# Recognition of a strand-and-loop surface on a bacterial ubiquitin-like protein

The surface covered by this binder is a patch of β-strands where nonpolar side chains lie among basic ones, bordered by loops that offer a tryptophan and open backbone groups. It belongs to a bacterial ubiquitin-like domain-containing protein, and the binder is a helical miniprotein of 70 residues.

Target sequence: MTAPFVTNLRSGSDRPIQVGNGDGQVLRMRAQVASMWDAIRIDASPEATVREVKLAALERLVPDSFPPDQYAVKLRGFEVLDENSTVTDAGAVDGSIFLILDRRRRPTR

Starting binder sequence: GVYELDGVVIDFFYDEISAKQLLKKTKKLKKKYGKDKKLKRMMNKFIDVLEKGKSHYVPELRWEMKQEFN

Predicted structure:
Amino acid sequence: MTAPFVTNLRSGSDRPIQVGNGDGQVLRMRAQVASMWDAIRIDASPEATVREVKLAALERLVPDSFPPDQYAVKLRGFEVLDENSTVTDAGAVDGSIFLILDRRRRPTR
Amino acid sequence: GVYELDGVVIDFFYDEISAKQLLKKTKKLKKKYGKDKKLKRMMNKFIDVLEKGKSHYVPELRWEMKQEFN
């Protein structure tokens, strides 16, 4: 079902971004980039990958972002090391929030 | 105000300060901005979560803060 009325408005600040297959179960999640004030809602299929969520969030929230590999993704306080894993395999559930961070800001190790 | 609190939350996200330091800094900001009822309510939520050792909820509280102060 398409909502043509909404499609034409495209302002979208409150609209969730769709990630993955739209025909099945949907996890209603959120994402934020640590350095940016704004945040987004994401409706993702359980088989969507963490990388797909990262890319969608960066595209919306960070104009002229650095290459995606310069950003880490955290979930529940821990970095997701295998971003090709699905959001559910990484431990996301309905209501989860992803945190995306620029690796270059992190203190020198 | 709210952006000063967000700055210390960002420092926490980048591991530049600990959860204990975030708690301390948030309490200082609560004193500094004690007349701002809306911000004080938000700071109390951070303090409560941090005192309970639940710092993994900080991203959720930051998202809530963004909704409240947009």

All structures here are models, and the binding effects estimated from them have not been tested by experiment.

The binder approaches mainly with its first and fourth helices, both of which meet the target's W37. Each trial makes two swaps in the working design, the best binder so far, and is judged against it, so an outcome belongs to the pair.

## The W37 loop and the neighboring strands

Trial 1 makes D6V in the first helix and M65F in the fourth, at positions that both rest against the target's W37. The predicted effect is strongly negative, and the binder can no longer be placed with confidence. Greater hydrophobicity beside a tryptophan is apparently not enough; the branched valine or rigid phenyl ring may fit poorly.

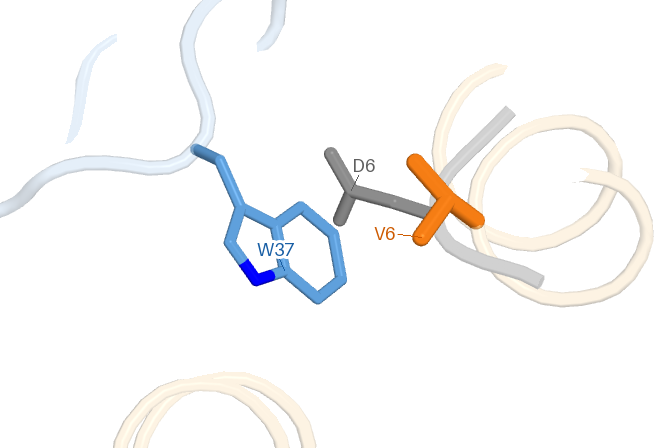
D6V beside the target's W37, with the old side chain in gray, the new one in orange and target residues in blue. In every panel, a dashed line is a polar contact in that particular model; the text follows the consensus of the predictions, so the two can differ.

Trial 2 pairs H56Q with R62T in the fourth helix. H56 lies against the target's R76, while R62 hydrogen-bonds to the target's Q32 and the backbone of V33, A34 and M36. The pair is predicted to weaken binding. Q56 still meets R76, but T62 only grazes Q32, and other binder contacts with A34 and W37 disappear. Threonine is probably too short to replace arginine's fan of hydrogen-bond donors.

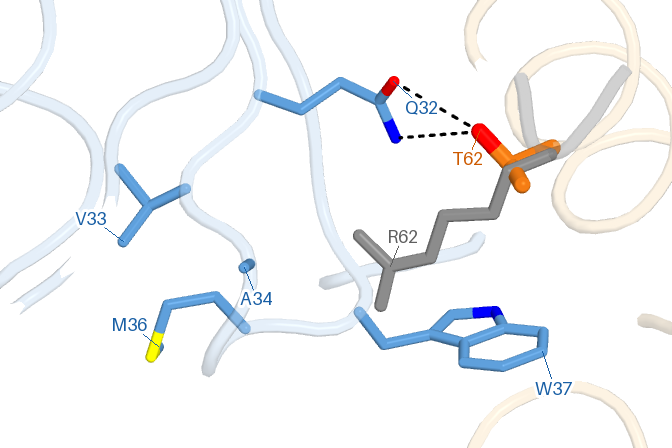
R62T with the target's Q32, V33, A34, M36 and W37.

Trial 3 brings E60D and K66L to the same helix. E60 forms a salt bridge with the target's R30, and K66 lies along the target's W37 and D38. These swaps are expected to help, and both enter the working design. D60 keeps the bridge and L66 keeps both neighbors; the binder's V2 gains contact with W37, while its F13 leaves the target's A34. Shorter, less flexible side chains may make the same contacts at a lower entropic cost.

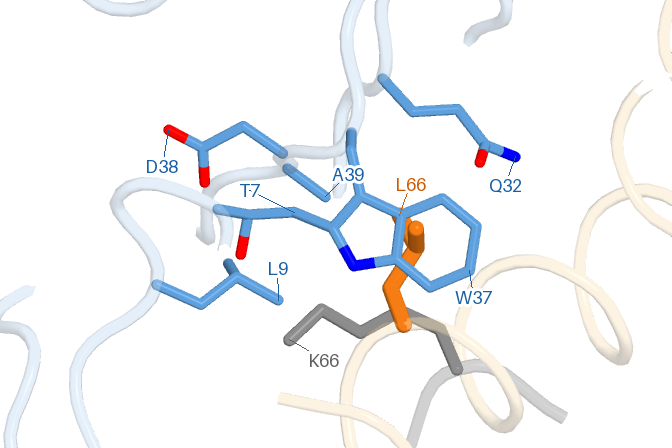
K66L near the target's W37, D38 and A39.

Trial 4 tests H56Y and F69H. In the working design, H56 both touches and hydrogen-bonds to the target's R76, and F69, late in the fourth helix, skims the target's W37. The pair is predicted to be neutral and is not kept. Y56 retains contact without the hydrogen bond, while H69 settles against W37, so a small loss and a small gain may cancel.

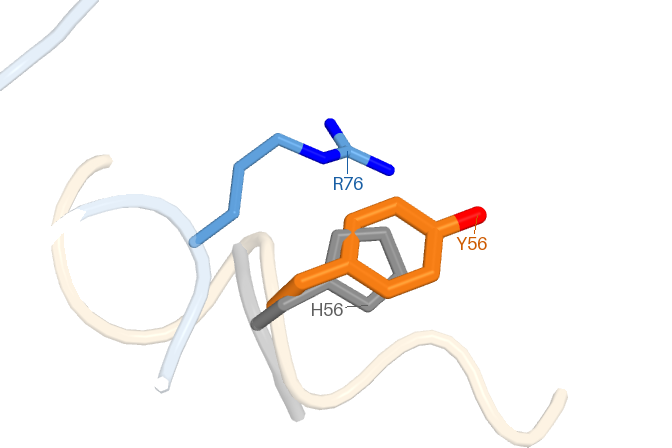
H56Y beside the target's R76.

Trial 5 combines D6M, next to the target's W37, with P59H, where the binder's backbone hydrogen-bonds to the target's Q32. The swaps are predicted to impair binding severely. No reliable complex emerges. One possibility is that histidine cannot sit as close to the target's strands as compact proline does.

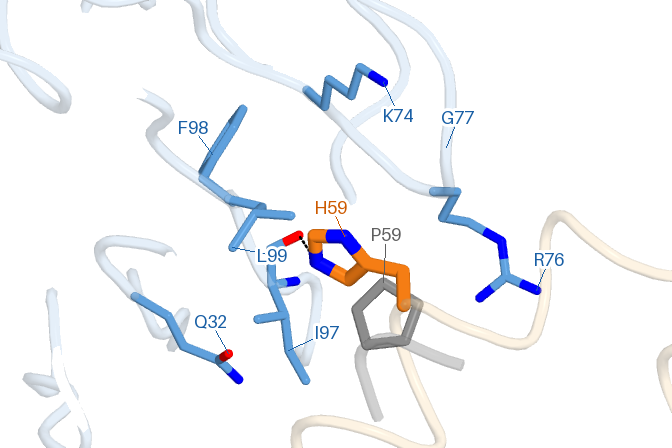
P59H among the target's Q32, I97 and L99.

Trial 6 makes R62W and M65F, replacing the arginine bonded to the target's Q32 and nearby backbone, and the methionine against its W37. The pair is predicted to be highly deleterious, leaving the binding mode unresolved. Tryptophan probably cannot reproduce arginine's several hydrogen bonds, though F65 may also contribute.

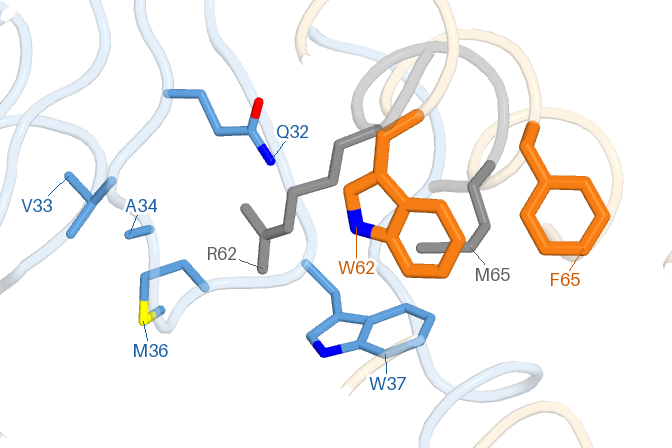
R62W and M65F with the target's Q32, A34, M36 and W37.

## The nonpolar strand face and its rim

Trial 7 exchanges aromatic residues through F13Y and W63F. In the first helix, F13 touches the target's L99 and makes a backbone hydrogen bond to its K74. In the fourth, W63 covers the target's R30, A39, I40, R41 and I97. The pair is predicted to improve binding and is carried forward.

Y13 keeps the old contacts, adds a hydrogen bond to the target's Q32, and lies against Q32, A34 and L101. F63 holds all of tryptophan's neighbors except I40. The binder's P59 now reaches I97, although its R62 loses the bond to the target's V33. The added hydroxyl plausibly suits the polar glutamine, and the smaller ring at 63 may let the helix seat more closely.

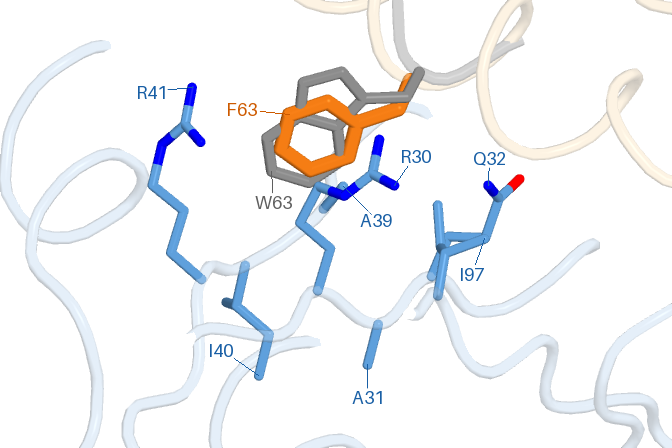
W63F among the target's R30, A39, I40, R41 and I97.

Trial 8 places I10M and Y14K in the first helix. I10 brushes the target's A34 and R105, whereas Y14 nestles against A34, L101 and R105 and hydrogen-bonds to the backbone of the target's D102. The change is expected to hurt greatly, and modeling finds no dependable arrangement. Lysine gives up the ring and brings positive charge near R105, both plausible costs.

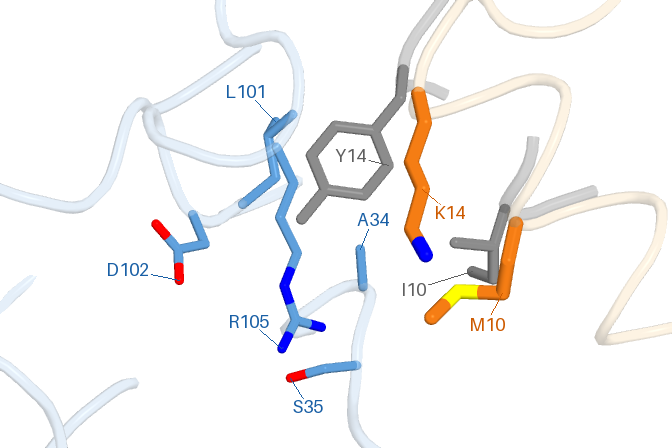
Y14K and I10M with the target's A34, L101, D102 and R105.

Trial 9 makes Y14L, replacing the same tyrosine, with F69M at the fringe of the target's W37. A large negative effect is predicted, with the binder's position uncertain. Leucine adds no charge, which suggests that tyrosine's flat ring or hydrogen bond matters in itself.

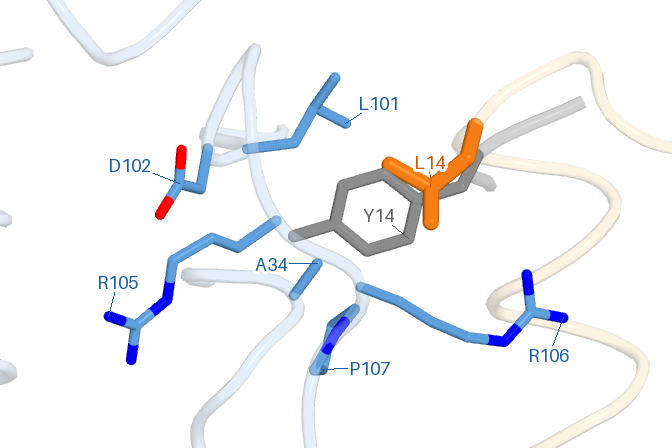
Y14L near the target's A34, L101, D102 and R105.

Trial 10 joins D6Q, beside the target's W37, to H56D, at the histidine bonded to the target's R76. Together they are predicted to weaken binding sharply. Both new residues still touch those partners, but the binder shifts, the hydrogen bond to R76 is lost, and the binder's Y13 no longer rests against the target's Q32. D56 forms no salt bridge, perhaps because its short side chain cannot achieve the geometry.

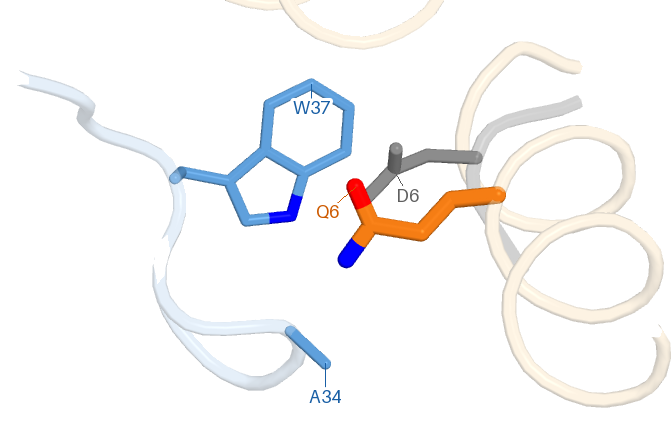
D6Q with the target's A34 and W37.

Trial 11 introduces I17W, at a binder loop position without lasting target contact, and M65F, against the target's W37. The predicted effect is strongly negative, and no trustworthy placement results. M65F has now fared badly with three different partners, which casts suspicion on the ring without isolating it.

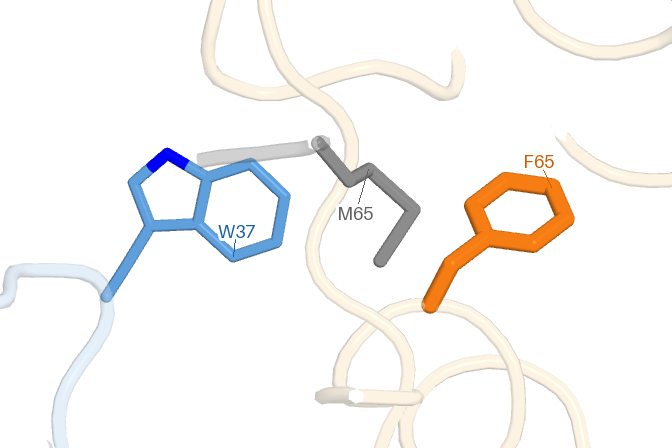
M65F beside the target's W37, laid onto the earlier design's pose.

Trial 12 makes E16N and R62Y. E16, in a binder loop, forms a salt bridge with the target's R105, and R62 bonds to the target's Q32 and the backbone of A34 and M36. These swaps are predicted to impair binding greatly. The complex is poorly defined, possibly because two separate polar anchors are removed at once.

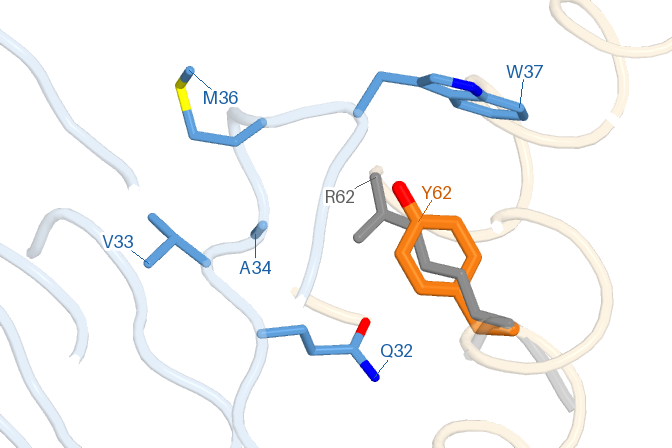
R62Y near the target's Q32, A34 and M36, laid onto the earlier design's pose.

Trial 13 couples D6W, next to the target's W37, with F63Y, over the target's R30, A39, R41 and I97. The pair is expected to hurt badly and yields no credible docking. Tryptophan may crowd position 6, or the new hydroxyl at 63 may be buried without a partner.

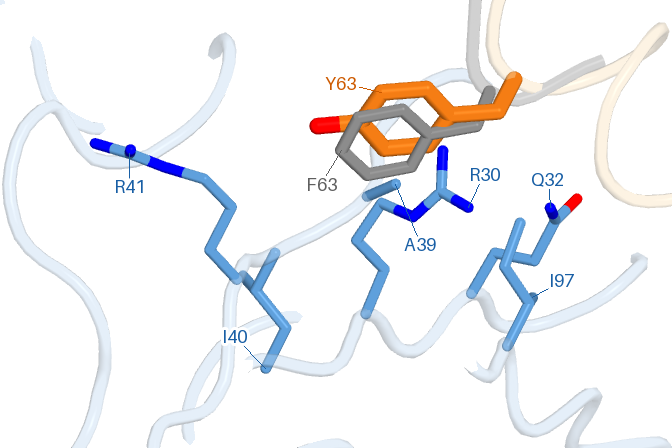
F63Y among the target's R30, A39, R41 and I97.

Trial 14 makes Y14L and L66K. Y14 touches the target's A34, L101 and R105 and bonds to its D102, while L66 lies along its W37 and D38. The combination is predicted to be strongly deleterious, with no settled orientation. Because the starting binder accommodates K66, losing the tyrosine seems the larger cost.

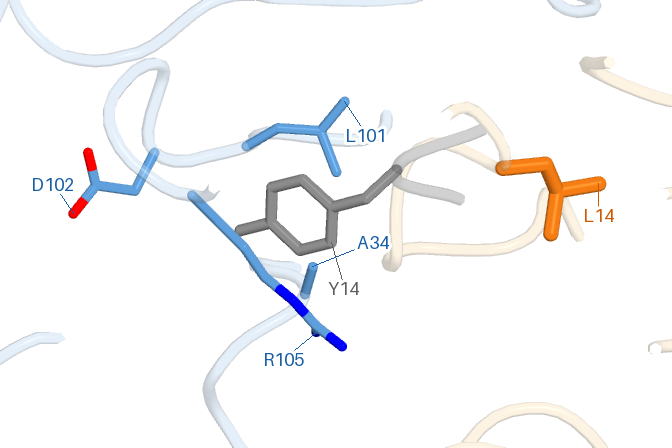
Y14L with the target's A34, L101, D102 and R105, laid onto the earlier design's pose.

## The flanks of the target's W37 and Q32

Trial 15 makes D6N, against the target's W37, and N70R, at the binder's C-terminus, which lightly brushes the target's L9, R10 and W37. The swaps are predicted to strengthen binding and join the working design. N6 stays against W37, and R70 only skims the target's G12 and W37. The binder's F69 gains a backbone hydrogen bond to W37, while its M65 largely loses contact. Asparagine preserves aspartate's size without its charge, which may suit the aromatic neighbor, but the contacts do not clearly explain the gain.

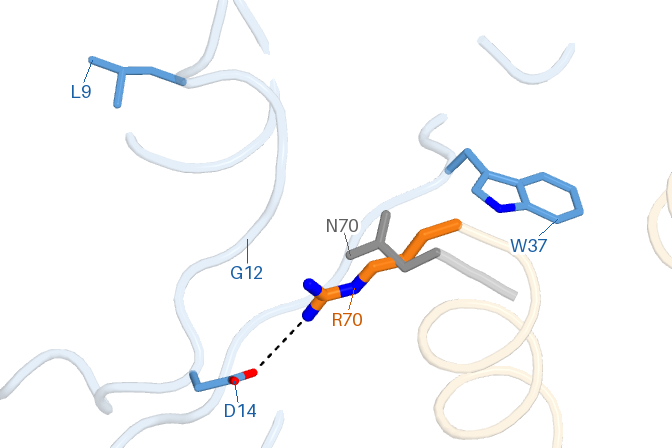
N70R near the target's L9, G12, D14 and W37.

Trial 16 changes adjacent tyrosines through Y13E and Y14R. Y13 bonds to the target's Q32 and K74 and covers its L99 and L101; Y14 meets the target's L101, D102 and R105. The predicted effect is very negative, and the model cannot locate the binder reliably. Charged side chains are probably poor covers for these leucines.

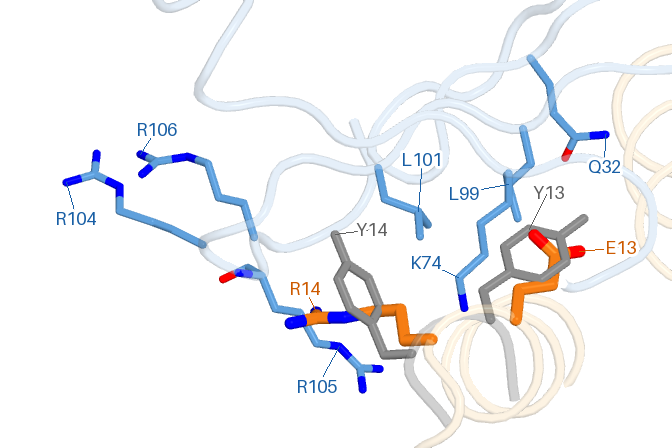
Y14R and Y13E with the target's Q32, L99, L101 and R105, laid onto the earlier design's pose.

Trial 17 combines N6W, beside the target's W37, with Y13V, over its Q32, L99 and L101. This pair is predicted to weaken binding greatly, and no convincing complex forms in the model. Valine lacks tyrosine's reach and hydroxyl, and tryptophan may again be too bulky at position 6.

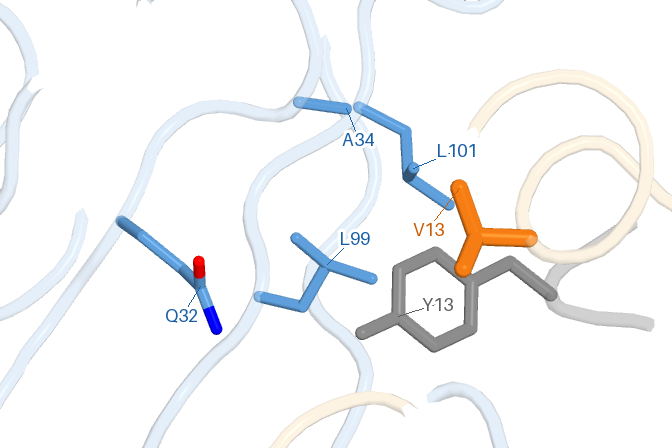
Y13V among the target's Q32, A34, L99 and L101.

Trial 18 tests I10L and P59I. I10 now rests on the target's A34, while P59 touches the target's I97 and makes a backbone bond to its Q32. The swaps are expected to hurt severely. Both positions keep their contacts, and I59 adds packing against the target's Q32 and L99. However, the binder's Y13 loses its packing against Q32, and its H56 parts from the target's R76. Isoleucine may act as a wedge, gaining local contact at its neighbors' expense.

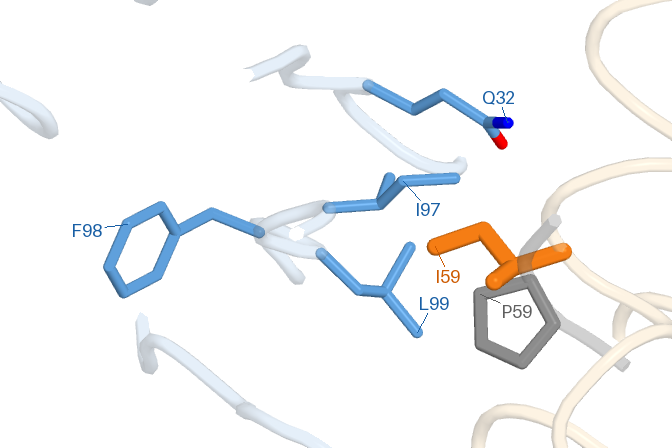
P59I with the target's Q32, I97, F98 and L99.

Trial 19 makes M65Y and R70Y. Both old residues graze the target's W37, and R70 also brushes its G12. The pair is predicted to be highly deleterious, leaving the bound geometry in doubt. The outcome echoes the M65F trials and suggests that position 65 has little room for a ring.

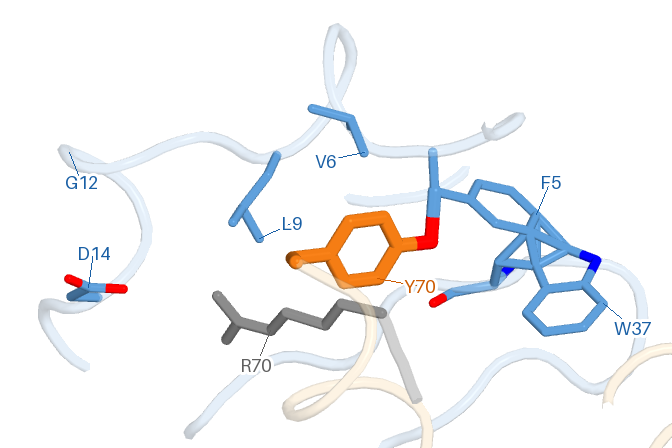
R70Y near the target's L9, G12, D14 and W37.

## The interface as a whole

The best design is the one from trial 15, carrying D6N, F13Y, E60D, W63F, K66L and N70R. Together these swaps are predicted to improve binding greatly over the start, and the interface is modeled with confidence.

Final binder sequence: GVYELNGVVIDFYYDEISAKQLLKKTKKLKKKYGKDKKLKRMMNKFIDVLEKGKSHYVPDLRFEMLQEFR

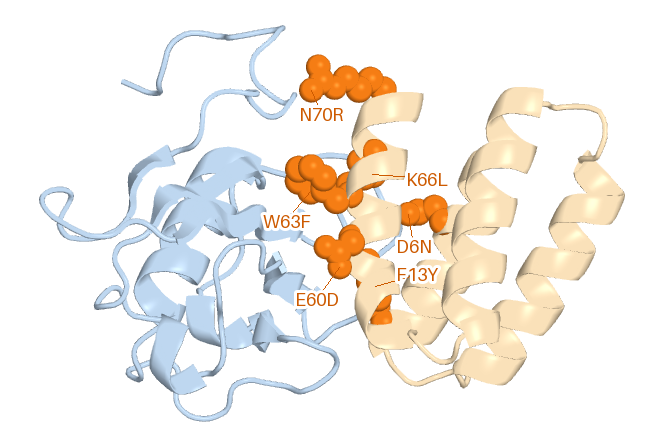
The whole final complex, with the target in pale blue, the binder in pale orange and side chains that differ from the start as orange spheres.

The predictions favor aromatic cover for the target's strands: tyrosine at binder position 13 over L99 and L101, bonded to Q32; tyrosine at 14, bonded to the D102 backbone; and phenylalanine at 63 against A39 and I97. They also favor a compact proline at 59 and an arginine at 62 that reaches the target's loop backbone. Around this center, the binder's acidic D11 and E16 pair with the target's R105, D15 with its K74 and D60 with its R30, while H56 hydrogen-bonds to its R76.

For the target's W37, the favored surround is the binder's V2, Y3, a small N6 and an aliphatic L66, with a backbone hydrogen bond from F69. With the caution that every swap is judged in a pair, the predictions argue against larger or nonpolar residues at 6, rings at 65, added bulk at 59, nonaromatic residues at 13 or 14, and loss of the arginine at 62. They favor modest changes that preserve these anchors and refine their fit.